The starting design is a nanobody that sits against a WH1 domain-containing protein from Spirurina, with all three CDR loops touching the target.

Target sequence: MLNASENEILYSLLGHDCISLAAGVVQLLRADPHNARVWTRAHVGVVSLVKDYPKRSYFLRLYEIFKNKFVWEQMLYKNFRVSSTATCPNLLTFEGDECMYGLNFSDREEAINFKAHLDKRFEQEQKTGRCN

Starting nanobody: QVQLVESGGGLVQAGGSLRLSCAASRRTFDNFAMAWFRQAPGKEREFVAKINYNGRFTTYGDSVKGRFTISRDNAEYLVYLQMDSLKPEDTAVYYCAASEGARYWTGPEYFDYWGQGTQVTVSS

Structure prediction before any mutation:
């Protein structure tokens, strides 16, 4: 869990008109496009599920908060969802802009909460799409 | 609503060049991955090129890699396909397509919006 000081740095990095809905400490893993079994560690930092009001979209954004840097993002596309397994609930995987990505959370409760927010958004999106 | 309008097609000799343009509505500008597909008579629609919403990642079909370049001008709501070293096999109707957000997949089923197409004919 992020402490109060870490949350303050995160809120500063989010910027104007953006809201963090969930956050956690992760290793960002990238799959080799030619071999999905090979993972490379791209970044370590705080990932946030961000509602970006100017862009009218949700993002996953990764911050190296102790270096005061924004380092990576993924825009949530239609039907975006993450996968996990019961034996590895701290690893959330998804199809990203250039490859498969993995969010490898350091804290189990952060991983569970983060996935719950993503699943809730996905479920709400499915209900809205069905009410044509 | 998202509307896409292609232009720049025509007749060109083998070895020549063409530049296709796709004009997009403002709503597709900042949040969409953009792609070009093509369809020759009697064939299935083939992936040509894709560029992600901020222009940082591009992907090309094997048959056009090294000859074609996709780019975008987000200020003018335009996507381009520069086609160099054209071959008769490049003859097709070229379609602009858009998808909100991005995945690395390049199948046509991942694109929600399509233009009407523009004909490119490469003579030998």
């Amino acid at each position: 869990m992020l402490n109060a000081s870490e949350n303050e740095i995160l809120y500063s990095l989010l910027g104007h008109d953006c809201i963090s809905l969930a956050a956690g400490v992760v290793q960002l893993l990238r799959a080799d496009p030619h071999n999905a079994r090979v993972w490379t560690r791209a970044h370590v930092g705080v990932v946030s599920l961000v509602k970006d009001y100017p862009k009218r979209s949700y993002f996953l954004r990764l911050y190296e908060i102790f270096k005061n840097k924004f380092v990576w993002e993924q825009m949530l596309y239609k039907n975006f969802r993450v996968s996990s397994t019961a034996t590895c609930p701290n690893l959330l995987t998804f199809e990203g802009d250039e490859c498969m990505y993995g969010l490898n959370f350091s804290d189990r409760e952060e991983a569970i909460n983060f996935k719950a927010h993503l699943d809730k958004r996905f479920e709400q999106e499915q209900k809205t799409g069905r009410c044509n | 609503q998202v509307q896409l309008v292609e232009s720049g097609g025509g007749l060109v000799q083998a070895g020549g060049s063409l530049r296709l343009s796709c004009a997009a509505s403002r709503r597709t500008f900042d949040n969409f991955a953009m792609a070009w597909f093509r369809q020759a008579p009697g064939k299935e629609r083939e992936f040509v090129a894709k560029i992600n919403y901020n222009g940082r990642f591009t992907t090309y079909g094997d048959s056009v890699k090294g000859r074609f370049t996709i780019s975008r001008d987000n200020a003018e709501y335009l996507v381009y396909l520069q086609m160099d070293s054209l071959k008769p096999e490049d003859t097709a109707v070229y379609y602009c397509a858009a998808s909100e957000g991005a995945r690395y997949w390049t199948g046509p089923e991942y694109f929600d919006y399509w233009g009407q197409g523009t004909q490119v004919t490469v003579s030998s």

CDR3 lies along the target's acidic stretch from E95 to M100, CDR2 spans target E73, M75, D97 and E98, and CDR1 reaches target K55, S57 and M75. Numbering runs sequentially along each chain rather than following an antibody scheme, and residues are the nanobody's unless labelled as the target's. Every structure and binding effect here is a computational prediction, not a measurement.

## F57Y + G101N

F57, in CDR2, rests on target D97 and E98, while G101, in CDR3, only grazes target M75 and Y77. Following these substitutions, predicted binding is enhanced, and the mutant becomes the parent sequence.

Y57 keeps the same partners, and N101 brushes target Y77 and K78. Nearby, N52 and Y53 settle against target D97, and Y53 gains a hydrogen bond to the backbone of target M75, though N31 and A102 lose theirs to target S57 and Q74. CDR2 may be better seated, but neither substitution can be credited alone.

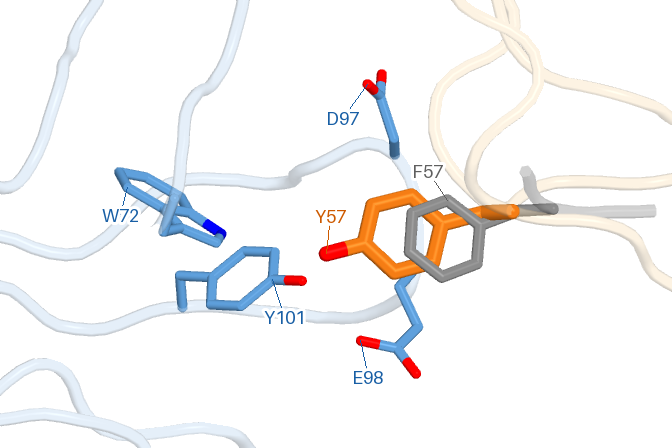
F57Y beside target W72, D97, E98 and Y101, with the old side chain gray, the new one orange and the target blue. In every panel, a dashed line is a polar contact in that particular model; only those that persist from model to model count as bonds in the text.

## Y104G

Y104, in CDR3, lies across target E95, E98, C99 and M100, and its backbone hydrogen-bonds to that of target G96. With glycine here, affinity will probably fall sharply.

No reliable binding pose emerges. Glycine removes the ring and frees the backbone, likely costing the loop an anchor.

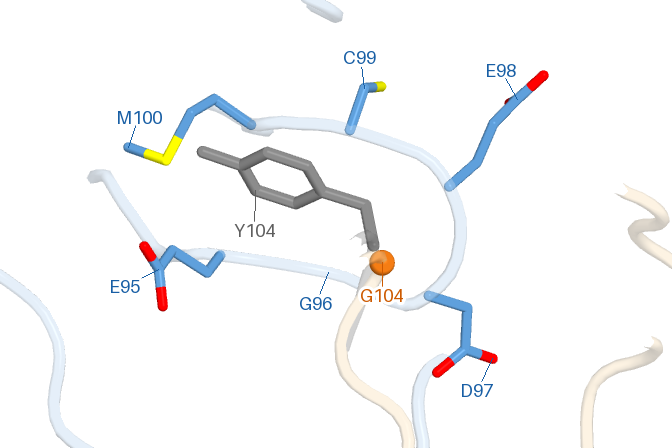
Y104G and target residues E95 to M100.

## N31Y + Y104F

N31, in CDR1, touches target M75, and Y104 covers the target's acidic stretch. This mutant should bind about as avidly as the parent sequence, which stays in place.

Y31 adds packing and a hydrogen bond to the backbone at target K55, to no evident benefit. F104 reproduces the tyrosine's contacts, suggesting the hydroxyl is dispensable.

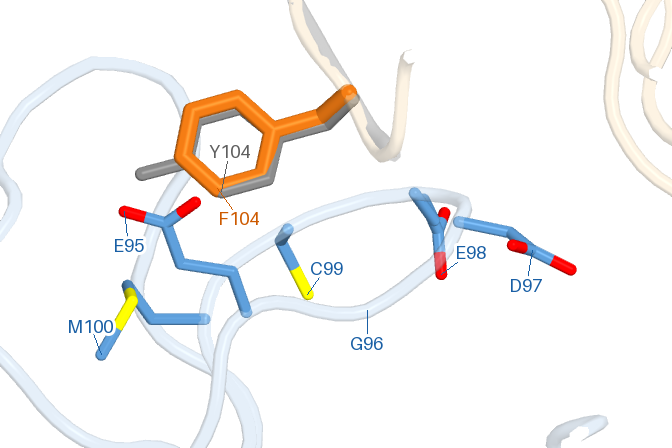
Y104F and target residues E95 to M100.

## Y57K + W105L

Y57 leans on target D97 and E98, and W105, in CDR3, packs against target E95 and hydrogen-bonds to it. With both replaced, the nanobody's hold is expected to loosen greatly.

The mutant has no dependable pose. Lysine might seem a natural partner for acidic residues, but two aromatic rings vanish together, and leucine cannot donate a side-chain hydrogen bond. Either substitution could be responsible.

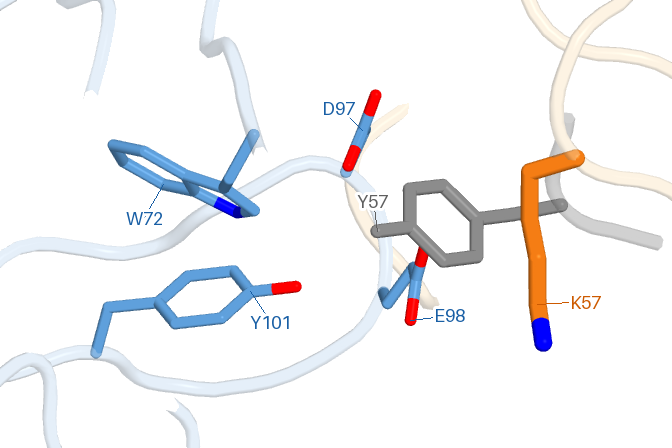
Y57K near target W72, D97, E98 and Y101.

## Y57N

Now only Y57 changes, trading its ring over target D97 and E98 for a small amide. Following Y57N, modelled binding is greatly reduced.

N57 hydrogen-bonds to target E98 but leaves target D97. N52 and Y53 also lose their packing there, and Y53 its bond to target M75. The ring probably supports the surrounding loop in a way a new hydrogen bond cannot replace.

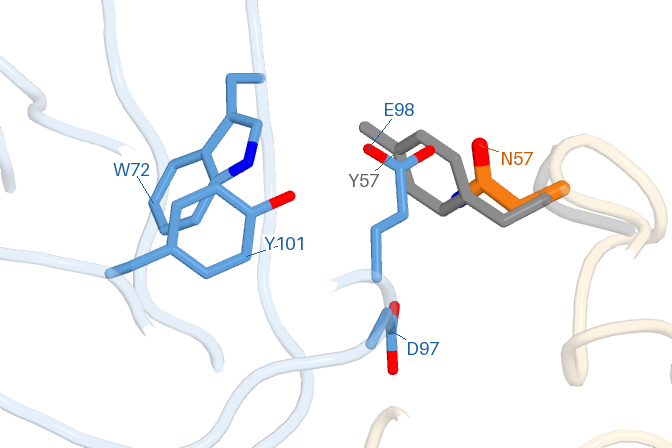
Y57N near target W72, D97, E98 and Y101.

## E100D + N101D + R103K

In CDR3, E100 and N101 skim target Y77 and K78, while R103 packs against target Y77 and E95 and forms a salt bridge with the latter. With these substitutions, affinity is predicted to decrease.

K103 preserves the bridge, D100 gains a backbone hydrogen bond with target K78, and D101 stays peripheral. The contacts do not explain the loss, though extra negative charge may suit this acidic site poorly.

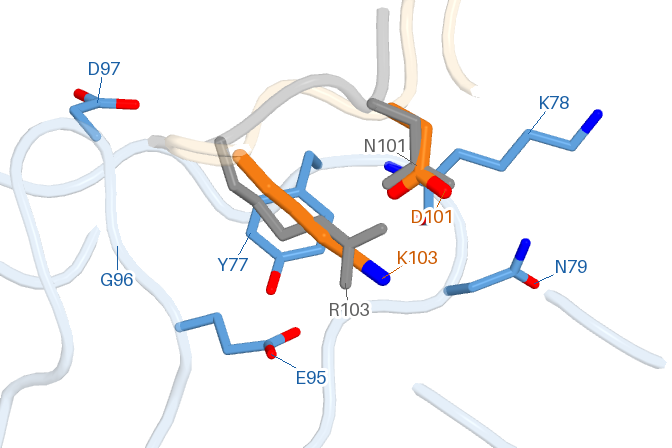
R103K and N101D with target Y77, K78, N79 and E95 to D97.

## Y104F + W105Q

Y104 spans the acidic stretch, and W105 both leans on and hydrogen-bonds to target E95. The mutant should bind roughly as well as the parent sequence, and it is not carried forward.

F104 again matches tyrosine. Q105 keeps the hydrogen bond without the packing, hinting that a donor matters more than bulk here. Elsewhere, N31 regains its bond to target S57 as Y53 loses its bond to target M75.

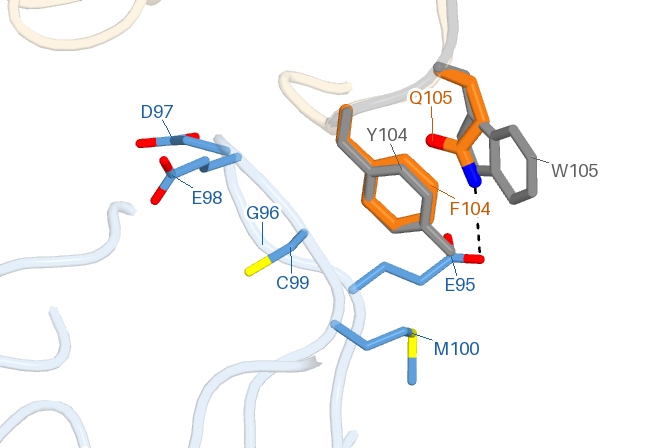
Y104F and W105Q with target residues E95 to M100.

## N31R + F32L + Y104F

N31 touches target M75, its CDR1 neighbor F32 has no lasting target contact, and Y104 lies on the acidic stretch. With all three substituted, the predicted hold tightens, making this the new parent sequence.

R31 stays on target M75 and hydrogen-bonds to the backbone of target R56, while E100 gains a salt bridge with target K78. L32 remains off the target, and F104 keeps the old contacts. Since the earlier Y104F mutants were neutral, the CDR1 pair is the likelier source of the gain.

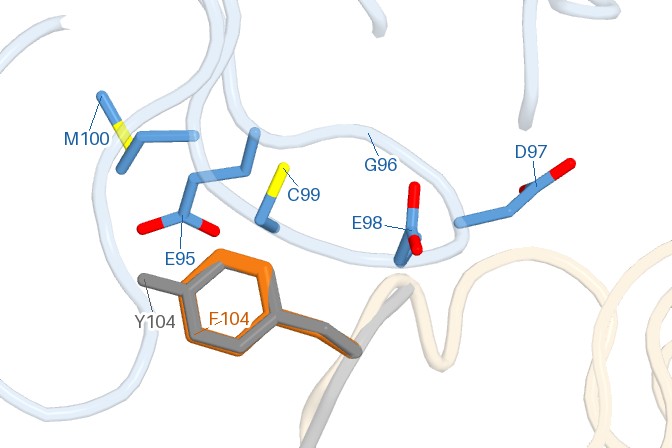
Y104F alongside target residues E95 to M100.

## N54G

N54, in CDR2, hydrogen-bonds to target E73. Following N54G, computed binding is reduced.

Glycine makes no stable contact, and Y53 slips off target D97. R31 gains contacts with target R56 and S57, but these apparently cannot make up for losing the amide's bond to an acid.

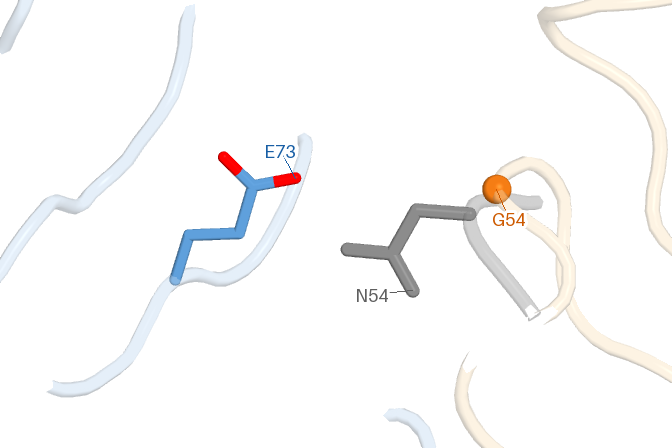
N54G and target E73.

## R103S

R103 lies against target Y77 and pairs its charge with target E95. With serine instead, affinity will probably decrease.

S103 still touches both, but the salt bridge is gone, as is the bond from Y53 to target M75. The lost charge pairing is the simplest explanation.

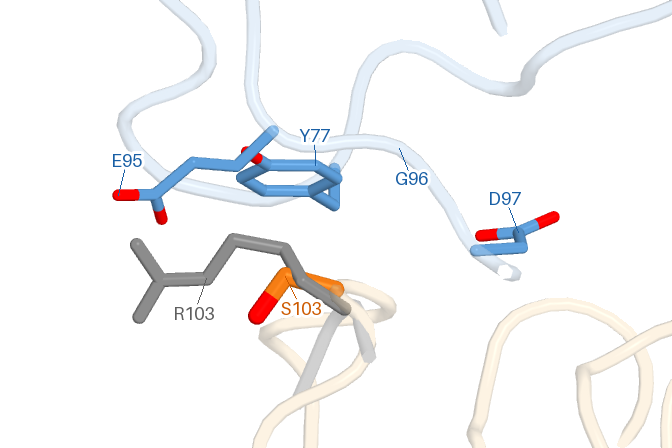
R103S with target Y77, E95, G96 and D97.

## K50L

K50, in CDR2, makes only glancing contact with target D97. The K50L mutant should bind far less avidly than the parent sequence.

L50 has no steady contact, and Y53 loses its bond to target M75. These small changes hardly account for the drop. Lysine may offset the target's negative charge from a distance, or help shape the loop.

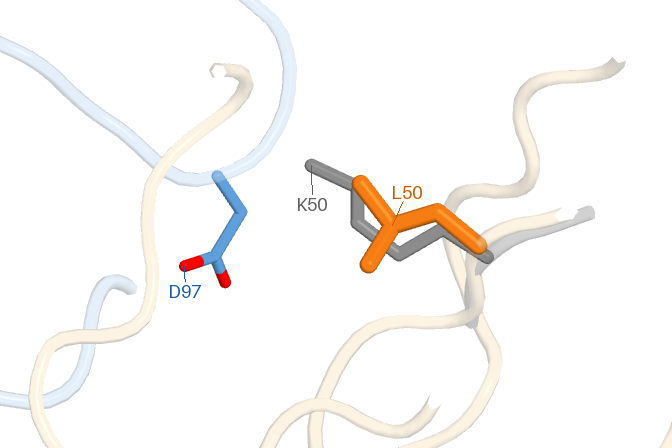
K50L and target D97.

## R31F + R103N

R31 touches target M75 and bonds to the backbone of target R56, while R103 bridges to target E95. Once both are replaced, the hold is expected to loosen dramatically.

F31 packs against target R56 and M75 without the hydrogen bond, and N103 offers target E95 only an uncharged hydrogen bond. N101 picks up a bond to target N79, but Y53 loses much of its grip. Removing two positive charges plausibly contributes, though their shares cannot be separated.

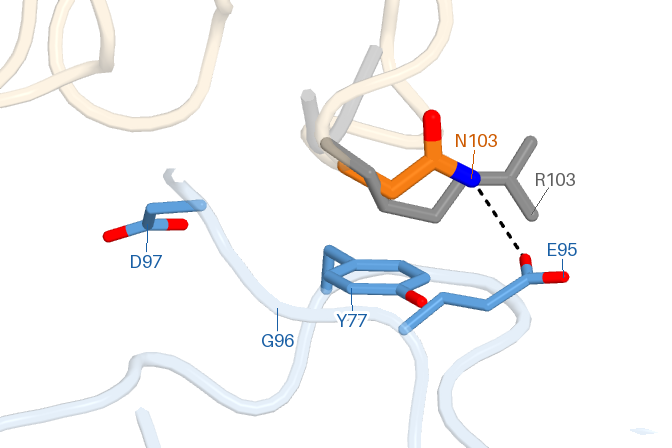
R103N with target Y77, E95, G96 and D97.

## N52L

N52, in CDR2, sits against target D97 and hydrogen-bonds to it. Following N52L, predicted binding is much weaker.

Leucine still packs there but offers the carboxylate no donor. Y53 switches its hydrogen bond to target D97 and abandons target E73, so the damage seems to spread through the loop.

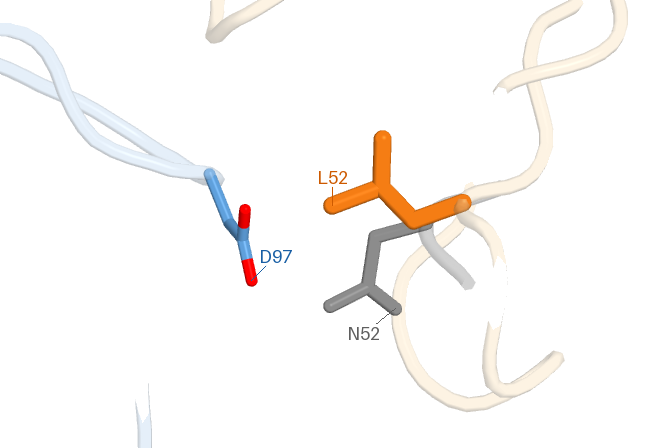
N52L and target D97.

## T28S + R31Y + F104Y

T28, in CDR1, stays clear of the target, R31 contacts target R56 and M75, and F104 covers the acidic stretch. With these substitutions, affinity will probably go down.

S28 makes no lasting contact, and Y104 matches phenylalanine. Y31 bonds to the backbone of target K55 instead of R56, while Y53 loses contacts with target E73, M75 and D97. Losing R31 is the leading suspect, though it is not tested alone.

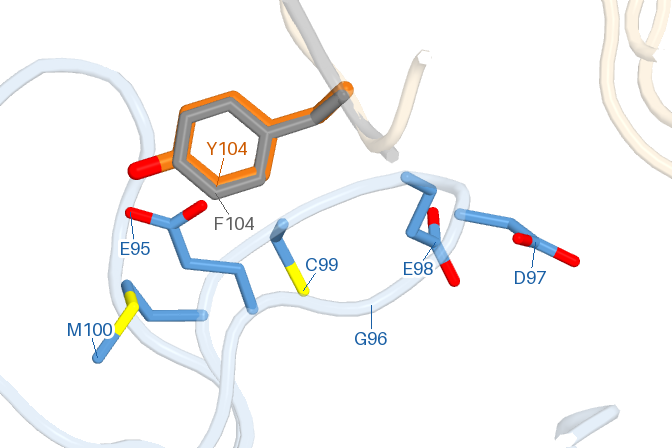
F104Y and target residues E95 to M100.

## Y53F + R56F

Y53 nestles among target F59, E73, M75 and D97, hydrogen-bonding to E73 and the M75 backbone. The nanobody's R56, also in CDR2, bonds to the backbone of target V71. This mutant should bind much less avidly than the parent sequence.

F53 retains most of the packing but neither hydrogen bond, F56 falls out of contact, and E100 loses its salt bridge. Stripping these polar groups is the likely cause, with either substitution possibly dominant.

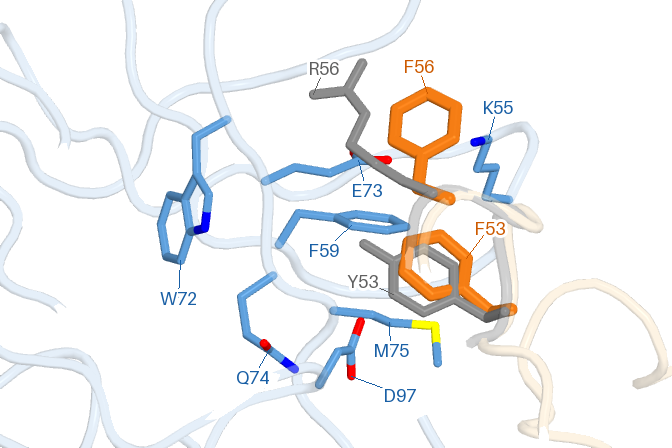
Y53F and R56F with target K55, F59, W72 to M75 and D97.

## W105Y

W105 rests on target E95 and donates a hydrogen bond to it. Provided tyrosine takes its place, the hold is predicted to tighten, and this mutant becomes the parent sequence.

Y105 makes the same kinds of contact, so the reason is not obvious. Its hydroxyl may meet the carboxylate at a better angle than the indole does.

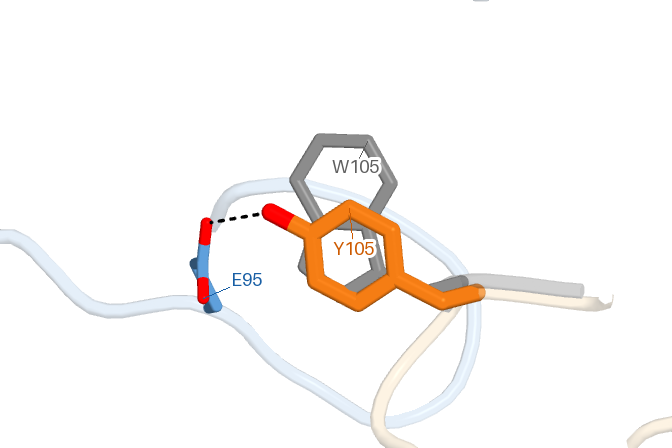
W105Y and target E95.

## N101D + F104I

N101 now packs against target Y77 and K78, and F104 spans the acidic stretch. Following these substitutions, modelled binding is reduced.

D101 loses target K78 despite their opposite charges. I104 touches only target E98 and C99, without the backbone bond to target G96. A branched side chain probably substitutes poorly for a flat ring, although N101D also appeared in an earlier weakened mutant.

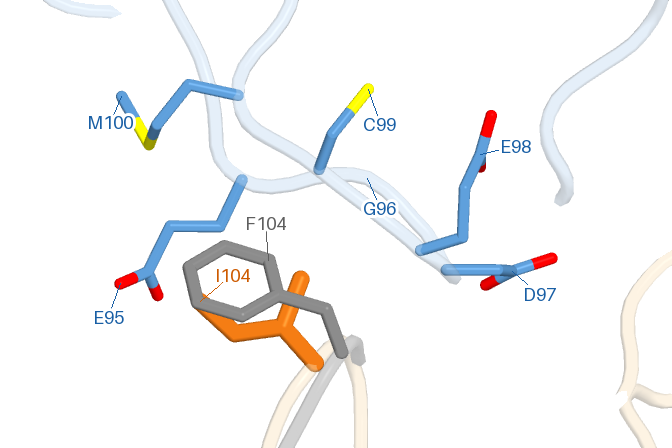
F104I and target residues E95 to M100.

## Y57W

In the current parent sequence, Y57 rests on target E98. With tryptophan here, affinity will probably stay about the same, so tyrosine is retained.

W57 packs on the same residue, suggesting that a ring is useful but a larger one adds little.

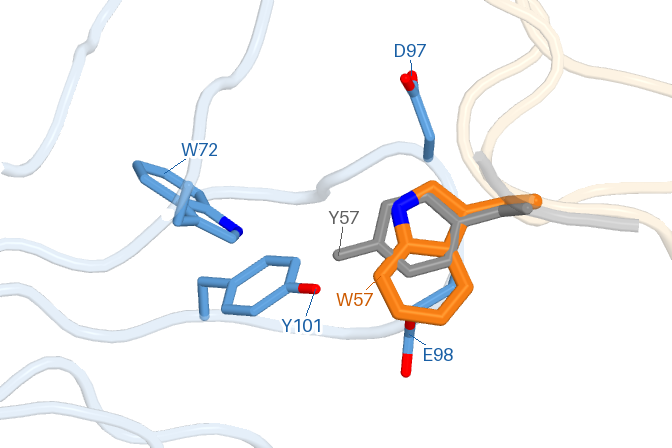
Y57W near target W72, D97, E98 and Y101.

## What this target wants

The best design carries N31R + F32L + F57Y + G101N + Y104F + W105Y. It has a confidently modelled interface and is predicted to bind far better than the start.

Final nanobody: QVQLVESGGGLVQAGGSLRLSCAASRRTFDRLAMAWFRQAPGKEREFVAKINYNGRYTTYGDSVKGRFTISRDNAEYLVYLQMDSLKPEDTAVYYCAASENARFYTGPEYFDYWGQGTQVTVSS

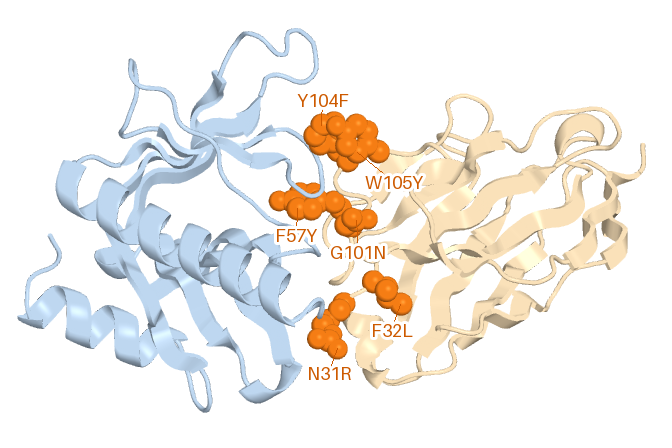
The final complex, with the target pale blue, the nanobody pale orange and side chains that differ from the start as orange spheres.

The predictions favor aromatic rings laid over the target's acidic stretch: phenylalanine or tyrosine at 104, and tyrosine or tryptophan at 57. Around those rings, they favor hydrogen-bond donors facing the acids, with N52 at target D97, Y53 and N54 at target E73, and Y105 at target E95. Positive charge is favored at R103, which bridges to target E95, and at K50, despite its slight contact. R31 also looks useful, even near the like-charged target R56, though it was never changed alone.

The predictions argue against shrinking the rings at 57 and 104, replacing CDR2's polar side chains with purely hydrophobic ones, removing those positive charges and, more tentatively, placing aspartate at 101.